Client: The target is ribosomal silencing factor RsfS: MSATFDAALASLENSKAESIIPIDIRGRSTIGDYMIVASGRSHRHVTAVADHLVQALREAGCKEMRVEGLESGDWVLIDTGDIIVHIFRPEVRDFYNLEKIWLDDDFGDERAPGLVH

The starting nanobody, numbered sequentially along its chain, is: EVQLVESGGGVVQPGGSLRLSCAASGFTFSNYFMEWVRQAPGKGPEWVSSIPGKGGTTLYADSVKGRFTISRDNSKNTLYLQMNSLRPEDTALYYCARGNPLRPAFFSNYFDYSSQGTLVTVSS

Folding the sequences together gives this model.
């Protein structure tokens, strides 16, 4: 676990994000180490959780990150390279169901180098 | 094999309408959110709209809100984009994309080109 991952989970918990689910993606993706899915109760709460998370990640040493979706507050994505965080309103999360998609047998990114299928 | 085939593009006057289709095969269509992305000449890809696997809450870029409607028919494995009140700045090559939680198309500068797209030209 990286300091970045620990900081992200702590920030989400401190901001009262709901249904926080970390997913280890290293075995199924060459992009990043973890995906975290969480909910905020409203557009404003999603935005506040995202803002606090960005601040906490900067304090933990993340030099660059990409943030999308803050304007709407329906679905915010924060990408640090190693950690990818999705923050949803619950209604949007239920319909998009990202954690289920990740587990689907039909879905996959490139396998790790050297693995035999 | 995942395959996506766009159609329905063409030349239209400003204020006109077009309906794009995307025929999907090679995966369980209803399990995935789907997206539309467009690329204008000389510009990078621009996310347009997203729709969940079973329908429900659709999302739109501010530039198309109120004018474009995304929809899907899971019985036909087909994604649609209804484009109304078209403007010259909507001129672009339009692609559909199967949703990827690690790289959603609504990210700036990201798009896996898995199809040929369909060209929409809006000019008088």
């Amino acid at each position: 676990m990286s300091a970045t991952f620990d900081a992200a989970l702590a920030s989400l918990e401190n901001s009262k994000a709901e249904s926080i689910i970390p997913i280890d993606i290293r075995g199924r993706s060459t992009i990043g180490d973890y995906m975290i899915v969480a909910s905020g109760r409203s557009h404003r709460h999603v935005t506040a959780v995202a803002d606090h998370l960005v601040q906490a990640l900067r304090e933990a040493g993340c030099k660059e990150m990409r943030v999308e979706g803050l304007e709407s507050g329906d679905w915010v994505l924060i990408d640090t390279g190693d950690i990818i965080v999705h923050i949803f309103r619950p209604e949007v999360r239920d319909f998009y169901n990202l954690e289920k998609i990740w587990l689907d047998d039909d879905f996959g990114d490139e396998r790790a180098p050297g693995l035999v299928h | 094999e995942v395959q996506l085939v766009e159609s329905g593009g063409g030349v239209v006057q400003p204020g006109g309408s077009l309906r794009l289709s995307c025929a999907a095969s090679g995966f369980t269509f209803s399990n995935y959110f789907m997206e539309w992305v467009r690329q204008a000449p000389g510009k990078g890809p621009e996310w347009v709209s997203s729709i969940p696997g079973k329908g429900g809450t659709t999302l739109y870029a501010d530039s198309v809100k109120g004018r474009f409607t995304i929809s899907r028919d899971n019985s036909k494995n087909t994604l649609y984009l209804q484009m109304n009140s078209l403007r010259p700045e909507d001129t672009a090559l339009y692609y559909c994309a199967r949703g990827n939680p690690l790289r959603p198309a609504f990210f700036s500068n990201y798009f896996d080109y898995s199809s040929q797209g369909t060209l929409v030209t809006v000019s008088s």

Consultant: Every structure and outcome here is computed, with no assay behind it.

Client: What happens with R103Y and F106M in the binder's CDR3? Arg103 rests against target Ile31, and Phe106 against target Trp75.

Consultant: Predicted affinity increases greatly, and this variant becomes the incumbent, the design that further substitutions build on. Tyr103 lies against target Leu77 and hydrogen-bonds to Arg66 and Asp79, while Met106 keeps the Trp75 contact. Tyrosine plausibly suits this mixed surface, offering a ring to the leucine and a hydroxyl to the charged groups, but neither substitution can be credited alone.

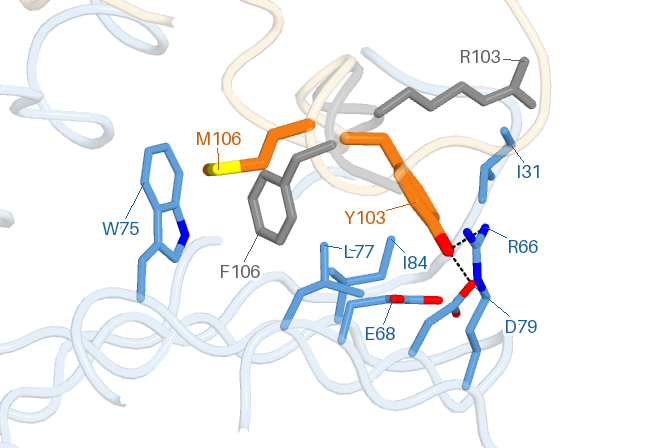
R103Y and F106M near target Arg66, Trp75, Leu77 and Asp79, with old side chains gray, new ones orange and target residues blue. The close-ups each come from a single predicted structure, whose polar contacts are dashed; some don't hold up in repeat predictions, and the text doesn't count them.

Client: And T57G in CDR2? Thr57 has a backbone hydrogen bond to target Tyr96.

Consultant: That variant is expected to be a weaker binder. The backbone bond survives, but binder Tyr103 loses its contact with target Leu77 and its hydrogen bond to Asp79. Glycine may loosen the backbone, though the link to those distant changes is unclear.

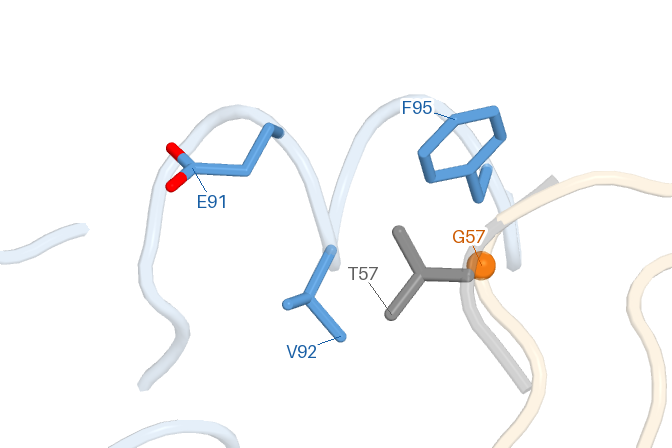
T57G beside target Glu91, Val92 and Phe95.

Client: Binder Pro52, also in CDR2, sits against target Phe95 and Tyr96. What does P52Y do?

Consultant: Predicted affinity decreases sharply. No reliable bound arrangement emerges, so there are no new contacts to interpret. Perhaps compact proline fits against this helix where tyrosine is too large.

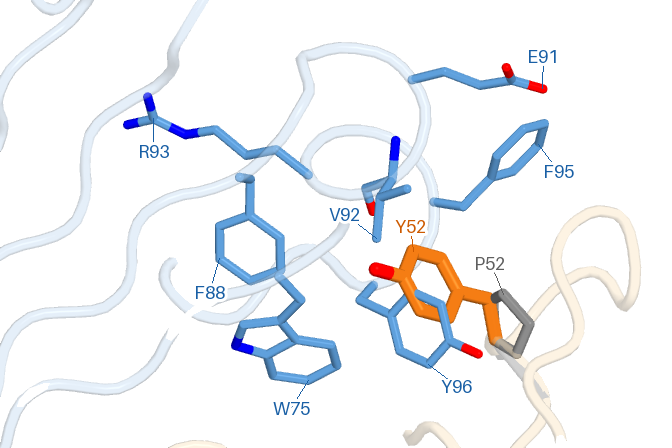
P52Y overlaid on the earlier design's pose, near target Trp75, Phe95 and Tyr96.

Client: What about R98K with F107Y? At the base of CDR3, Arg98 only grazes target Asp106 and Phe107. The binder's own Phe107 contacts target Glu68, Trp75 and Leu77, with a backbone hydrogen bond to Arg66.

Consultant: The pair is expected to make a much weaker binder. Tyr107 keeps those contacts, reaches target Gly69 and hydrogen-bonds to the backbone of Trp75, while Lys98 has no consistent partner. These contacts do not explain the drop, and either substitution could be responsible.

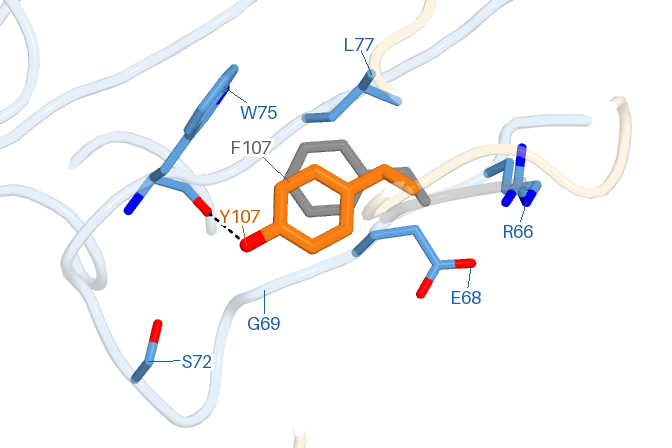
F107Y among target Arg66, Glu68, Gly69, Trp75 and Leu77.

Client: How does L102I fare? This CDR3 leucine touches target Ile25, Ile31, Met35, Ile84 and Trp102, and its backbone bonds to His86.

Consultant: Predicted affinity increases, so Ile102 joins Tyr103 and Met106 in the incumbent. It keeps those partners except Ile84, and binder Tyr103 gains contact with target Ile31. Isoleucine is similarly hydrophobic but branches nearer the backbone, which may settle the loop better in this nonpolar pocket.

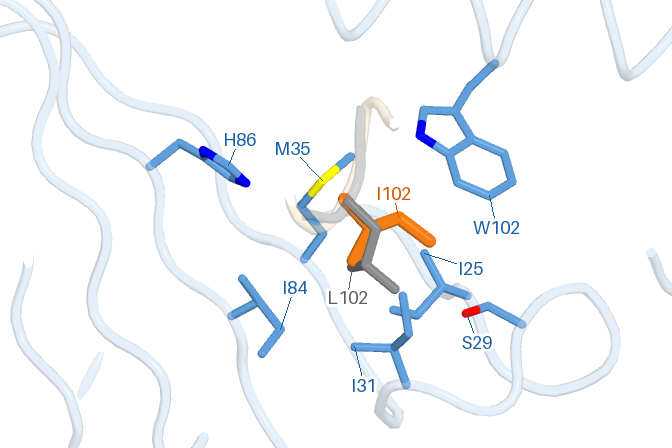
L102I with target Ile25, Ile31, Met35, Ile84, His86 and Trp102.

Client: At the start of CDR2, Ser50 touches target Tyr96 and makes a backbone hydrogen bond to it. What follows from S50W?

Consultant: A large decrease in predicted affinity. Trp50 meets target Trp75 instead, and Tyr96 also loses its contact with binder Pro52 and its bond to Thr57, though it gains a bond to Pro101. Binder Lys54 ends up near the like-charged target Lys100. The bulky ring probably disturbs a close fit around Tyr96.

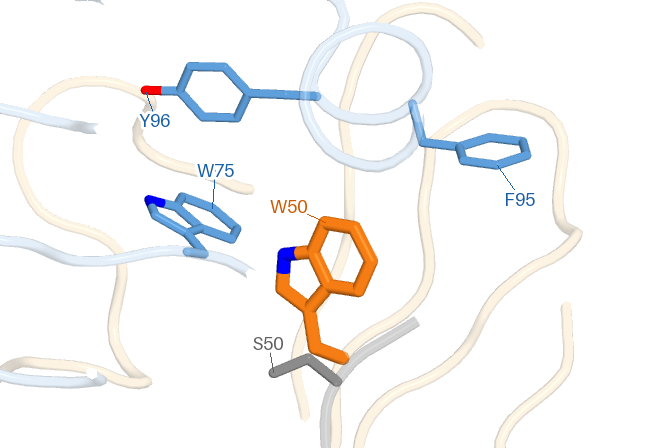
S50W near target Trp75, Phe95 and Tyr96.

Client: And I102P, replacing the isoleucine that sits among target Ile25, Ile31, Met35 and Trp102?

Consultant: This is expected to be a far weaker binder. Pro102 retains Ile31, Trp102 and the bond to target His86, but no longer reaches Ile25 or Met35. Binder Tyr103 and Phe107 also lose their hydrogen bonds to target Arg66. Proline likely underfills the pocket and reshapes the loop.

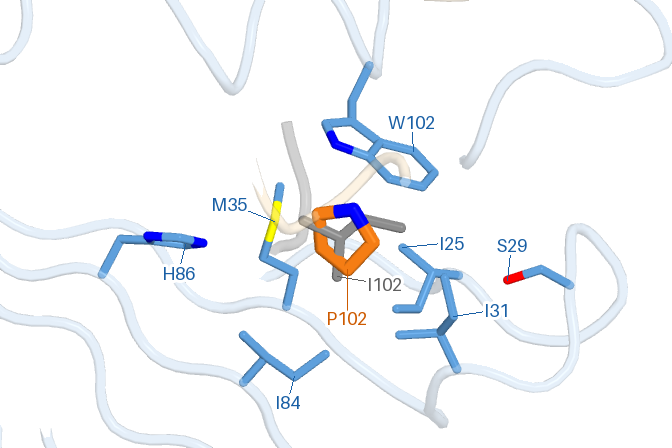
I102P with target Ile25, Ile31, Met35 and Trp102.

Client: In CDR1, Phe33 lies against target Trp75, Tyr96 and Leu98. What is the result of F33I?

Consultant: Predicted affinity decreases steeply, and the nanobody cannot be placed with confidence. Isoleucine is still hydrophobic, so my inference is that this patch needs the reach or flat face of an aromatic ring.

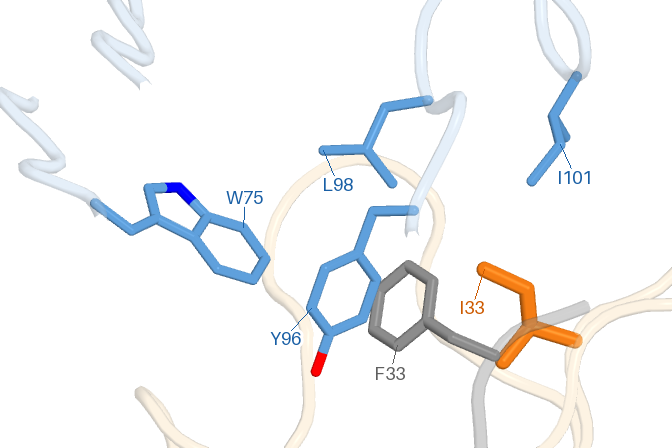
F33I facing target Trp75, Tyr96, Leu98 and Ile101.

Client: Suppose F33I, at that same patch, comes with N109F in CDR3, where Asn109 just brushes target Arg66.

Consultant: Again a much weaker binder is expected, with no dependable docking geometry. F33I does comparable harm alone, so this says little about Phe109 except that it offers no rescue.

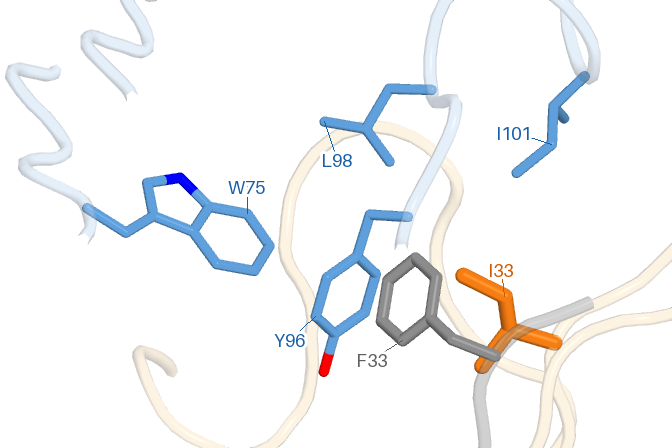
F33I in the paired variant, with target Trp75, Tyr96, Leu98 and Ile101.

Client: What of N31W with P52Y? Asn31 in CDR1 skims target Ile101 and Asp104, while Pro52 leans on target Phe95 and Tyr96.

Consultant: Predicted affinity falls far below the incumbent's, and the binding position is uncertain. P52Y is already damaging by itself and may account for this, leaving the effect of Trp31 unknown.

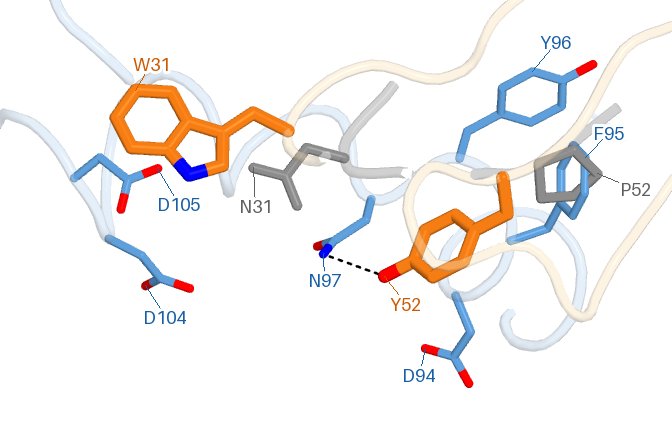
P52Y and N31W near target Phe95, Tyr96, Asp104 and Asp105.

Client: Gly56 in CDR2 makes only glancing contact with target Phe95. How about G56S?

Consultant: Predicted affinity decreases. Ser56 is just as marginal against Phe95, while binder Tyr32 gains contact with target Asp104, and binder Thr57 with target Tyr96. The contacts give no clear reason; the turn may prefer backbone angles that glycine adopts more easily.

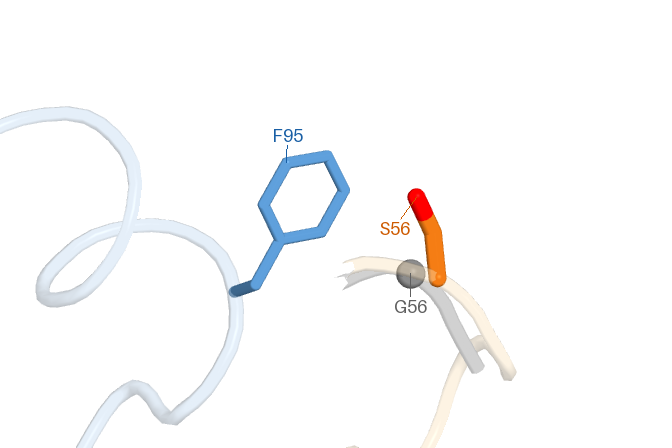
G56S beside target Phe95.

Client: What does F33N do to the binder, given the ring's contacts with target Trp75, Tyr96 and Leu98?

Consultant: It is expected to bind much more weakly. Asn33 touches Tyr96 and hydrogen-bonds to its backbone, but gives up Trp75 and Leu98. The nanobody shifts, and its Pro101 also leaves Leu98. A polar bond apparently cannot replace the ring's hydrophobic coverage.

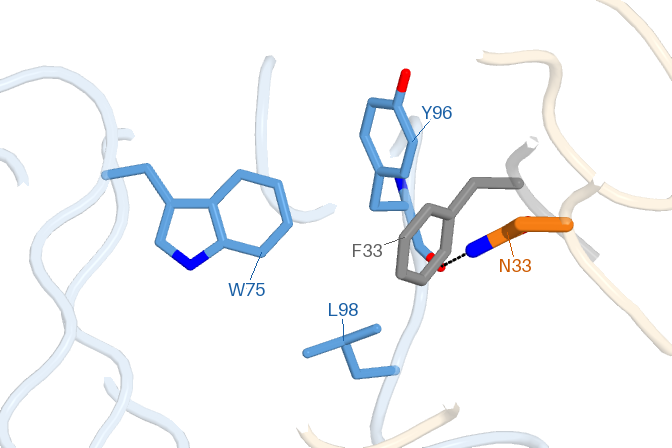
F33N with target Trp75, Tyr96 and Leu98.

Client: And N31H, where the binder's asparagine hardly reaches target Ile101 and Asp104?

Consultant: This variant is expected to be a stronger binder, and His31 is carried into the incumbent. It rests against Asp104 and hydrogen-bonds to it. Binder Tyr32 also gains contact with Asp104, and binder Phe27 with target Asp106. Histidine may place a donor better for this acidic loop, drawing CDR1 closer.

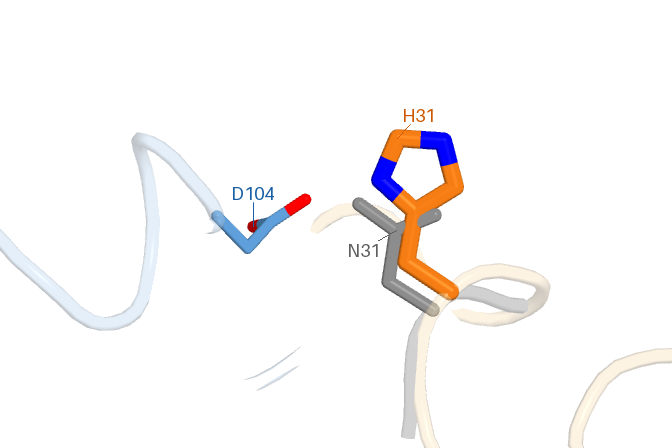
N31H beside target Asp104.

Client: Binder Asn109 sits at the fringe of target Arg66. What happens with N109W?

Consultant: Predicted affinity decreases greatly. Trp109 does lie against Arg66, but binder Ile102 loses target Ile31, and binder Tyr103 loses target Leu77. Accommodating the large ring may pull CDR3 away from more valuable packing.

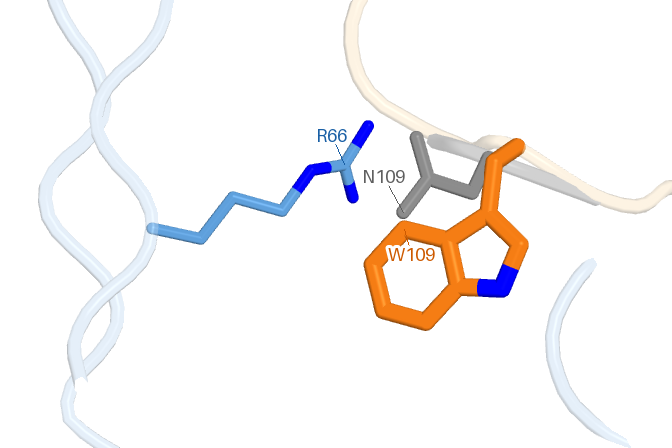
N109W beside target Arg66.

Client: How do F33N and P52N fare together? Binder Phe33 now covers target Trp75, Tyr96, Leu98 and Ile101, and Pro52 meets target Phe95 and Tyr96.

Consultant: A far weaker binder is expected, and no trustworthy complex emerges. Both substitutions put polar amides opposite a largely hydrophobic surface, which probably suits it poorly. Since F33N alone is very costly, the share due to Asn52 is unclear.

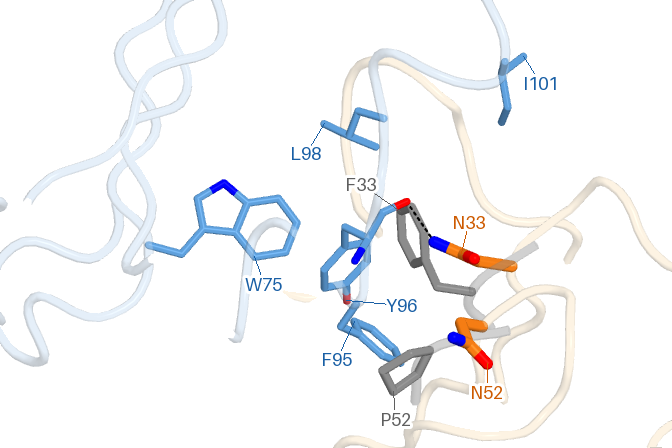
F33N and P52N near target Trp75, Phe95, Tyr96, Leu98 and Ile101.

Client: What about Y32H with P52M? Binder Tyr32 contacts target Ile101, Asp104, Asp106 and Phe107, hydrogen-bonding to Asp104 and the Phe107 backbone. Pro52 still adjoins target Phe95 and Tyr96.

Consultant: Predicted affinity decreases by a wide margin. His32 keeps only target Phe107, Met52 touches target Asp94 instead of the aromatic rings, and binder Phe27 and Thr28 let go of Asp106. Both loops seem to fit less well, so the blame cannot be assigned to either substitution.

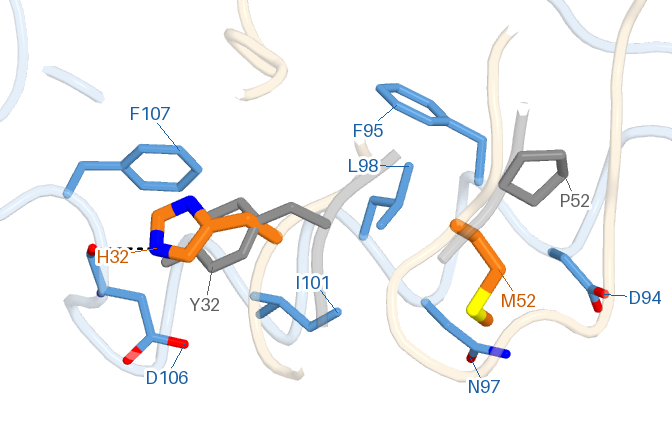
Y32H and P52M with target Asp94, Phe95, Ile101, Asp106 and Phe107.

Client: Which design comes out best overall?

Consultant: The incumbent carrying N31H, L102I, R103Y and F106M. It has a confidently modelled interface and is expected to be a much stronger binder than the start. Its sequence is: EVQLVESGGGVVQPGGSLRLSCAASGFTFSHYFMEWVRQAPGKGPEWVSSIPGKGGTTLYADSVKGRFTISRDNSKNTLYLQMNSLRPEDTALYYCARGNPIYPAMFSNYFDYSSQGTLVTVSS

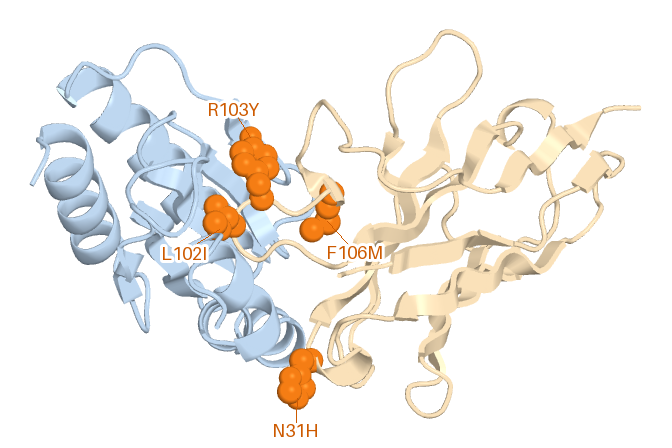
The whole final complex, with the target pale blue, the binder pale orange and the side chains changed from the start as orange spheres.

Client: So what does this target want from a binder?

Consultant: The predictions favor closely fitted hydrophobic contacts bordered by hydrogen bonds. In CDR3, that means a branched aliphatic side chain at 102, with isoleucine preferred, for the pocket around target Ile25, Met35 and Trp102. Tyr103 and Met106 are favored as a pair, the tyrosine bonding to target Arg66 and Asp79 and the methionine lying on target Trp75, which binder Phe107 also contacts.

In CDR1, they favor aromatic Phe33 against target Trp75, Tyr96 and Leu98, and hydrogen-bonding rings, His31 and Tyr32, facing target Asp104. In CDR2, they favor keeping compact Ser50, Pro52, Gly56 and Thr57 around target Phe95 and Tyr96.

They disfavor bulky aromatics at binder positions 50, 52 and 109, proline at 102, glycine at 57, serine at 56 and loss of the ring at 33, as well as the pairs R98K with F107Y and Y32H with P52M. A new contact is not enough by itself: several variants gain one while losing established packing, and their predicted affinity decreases.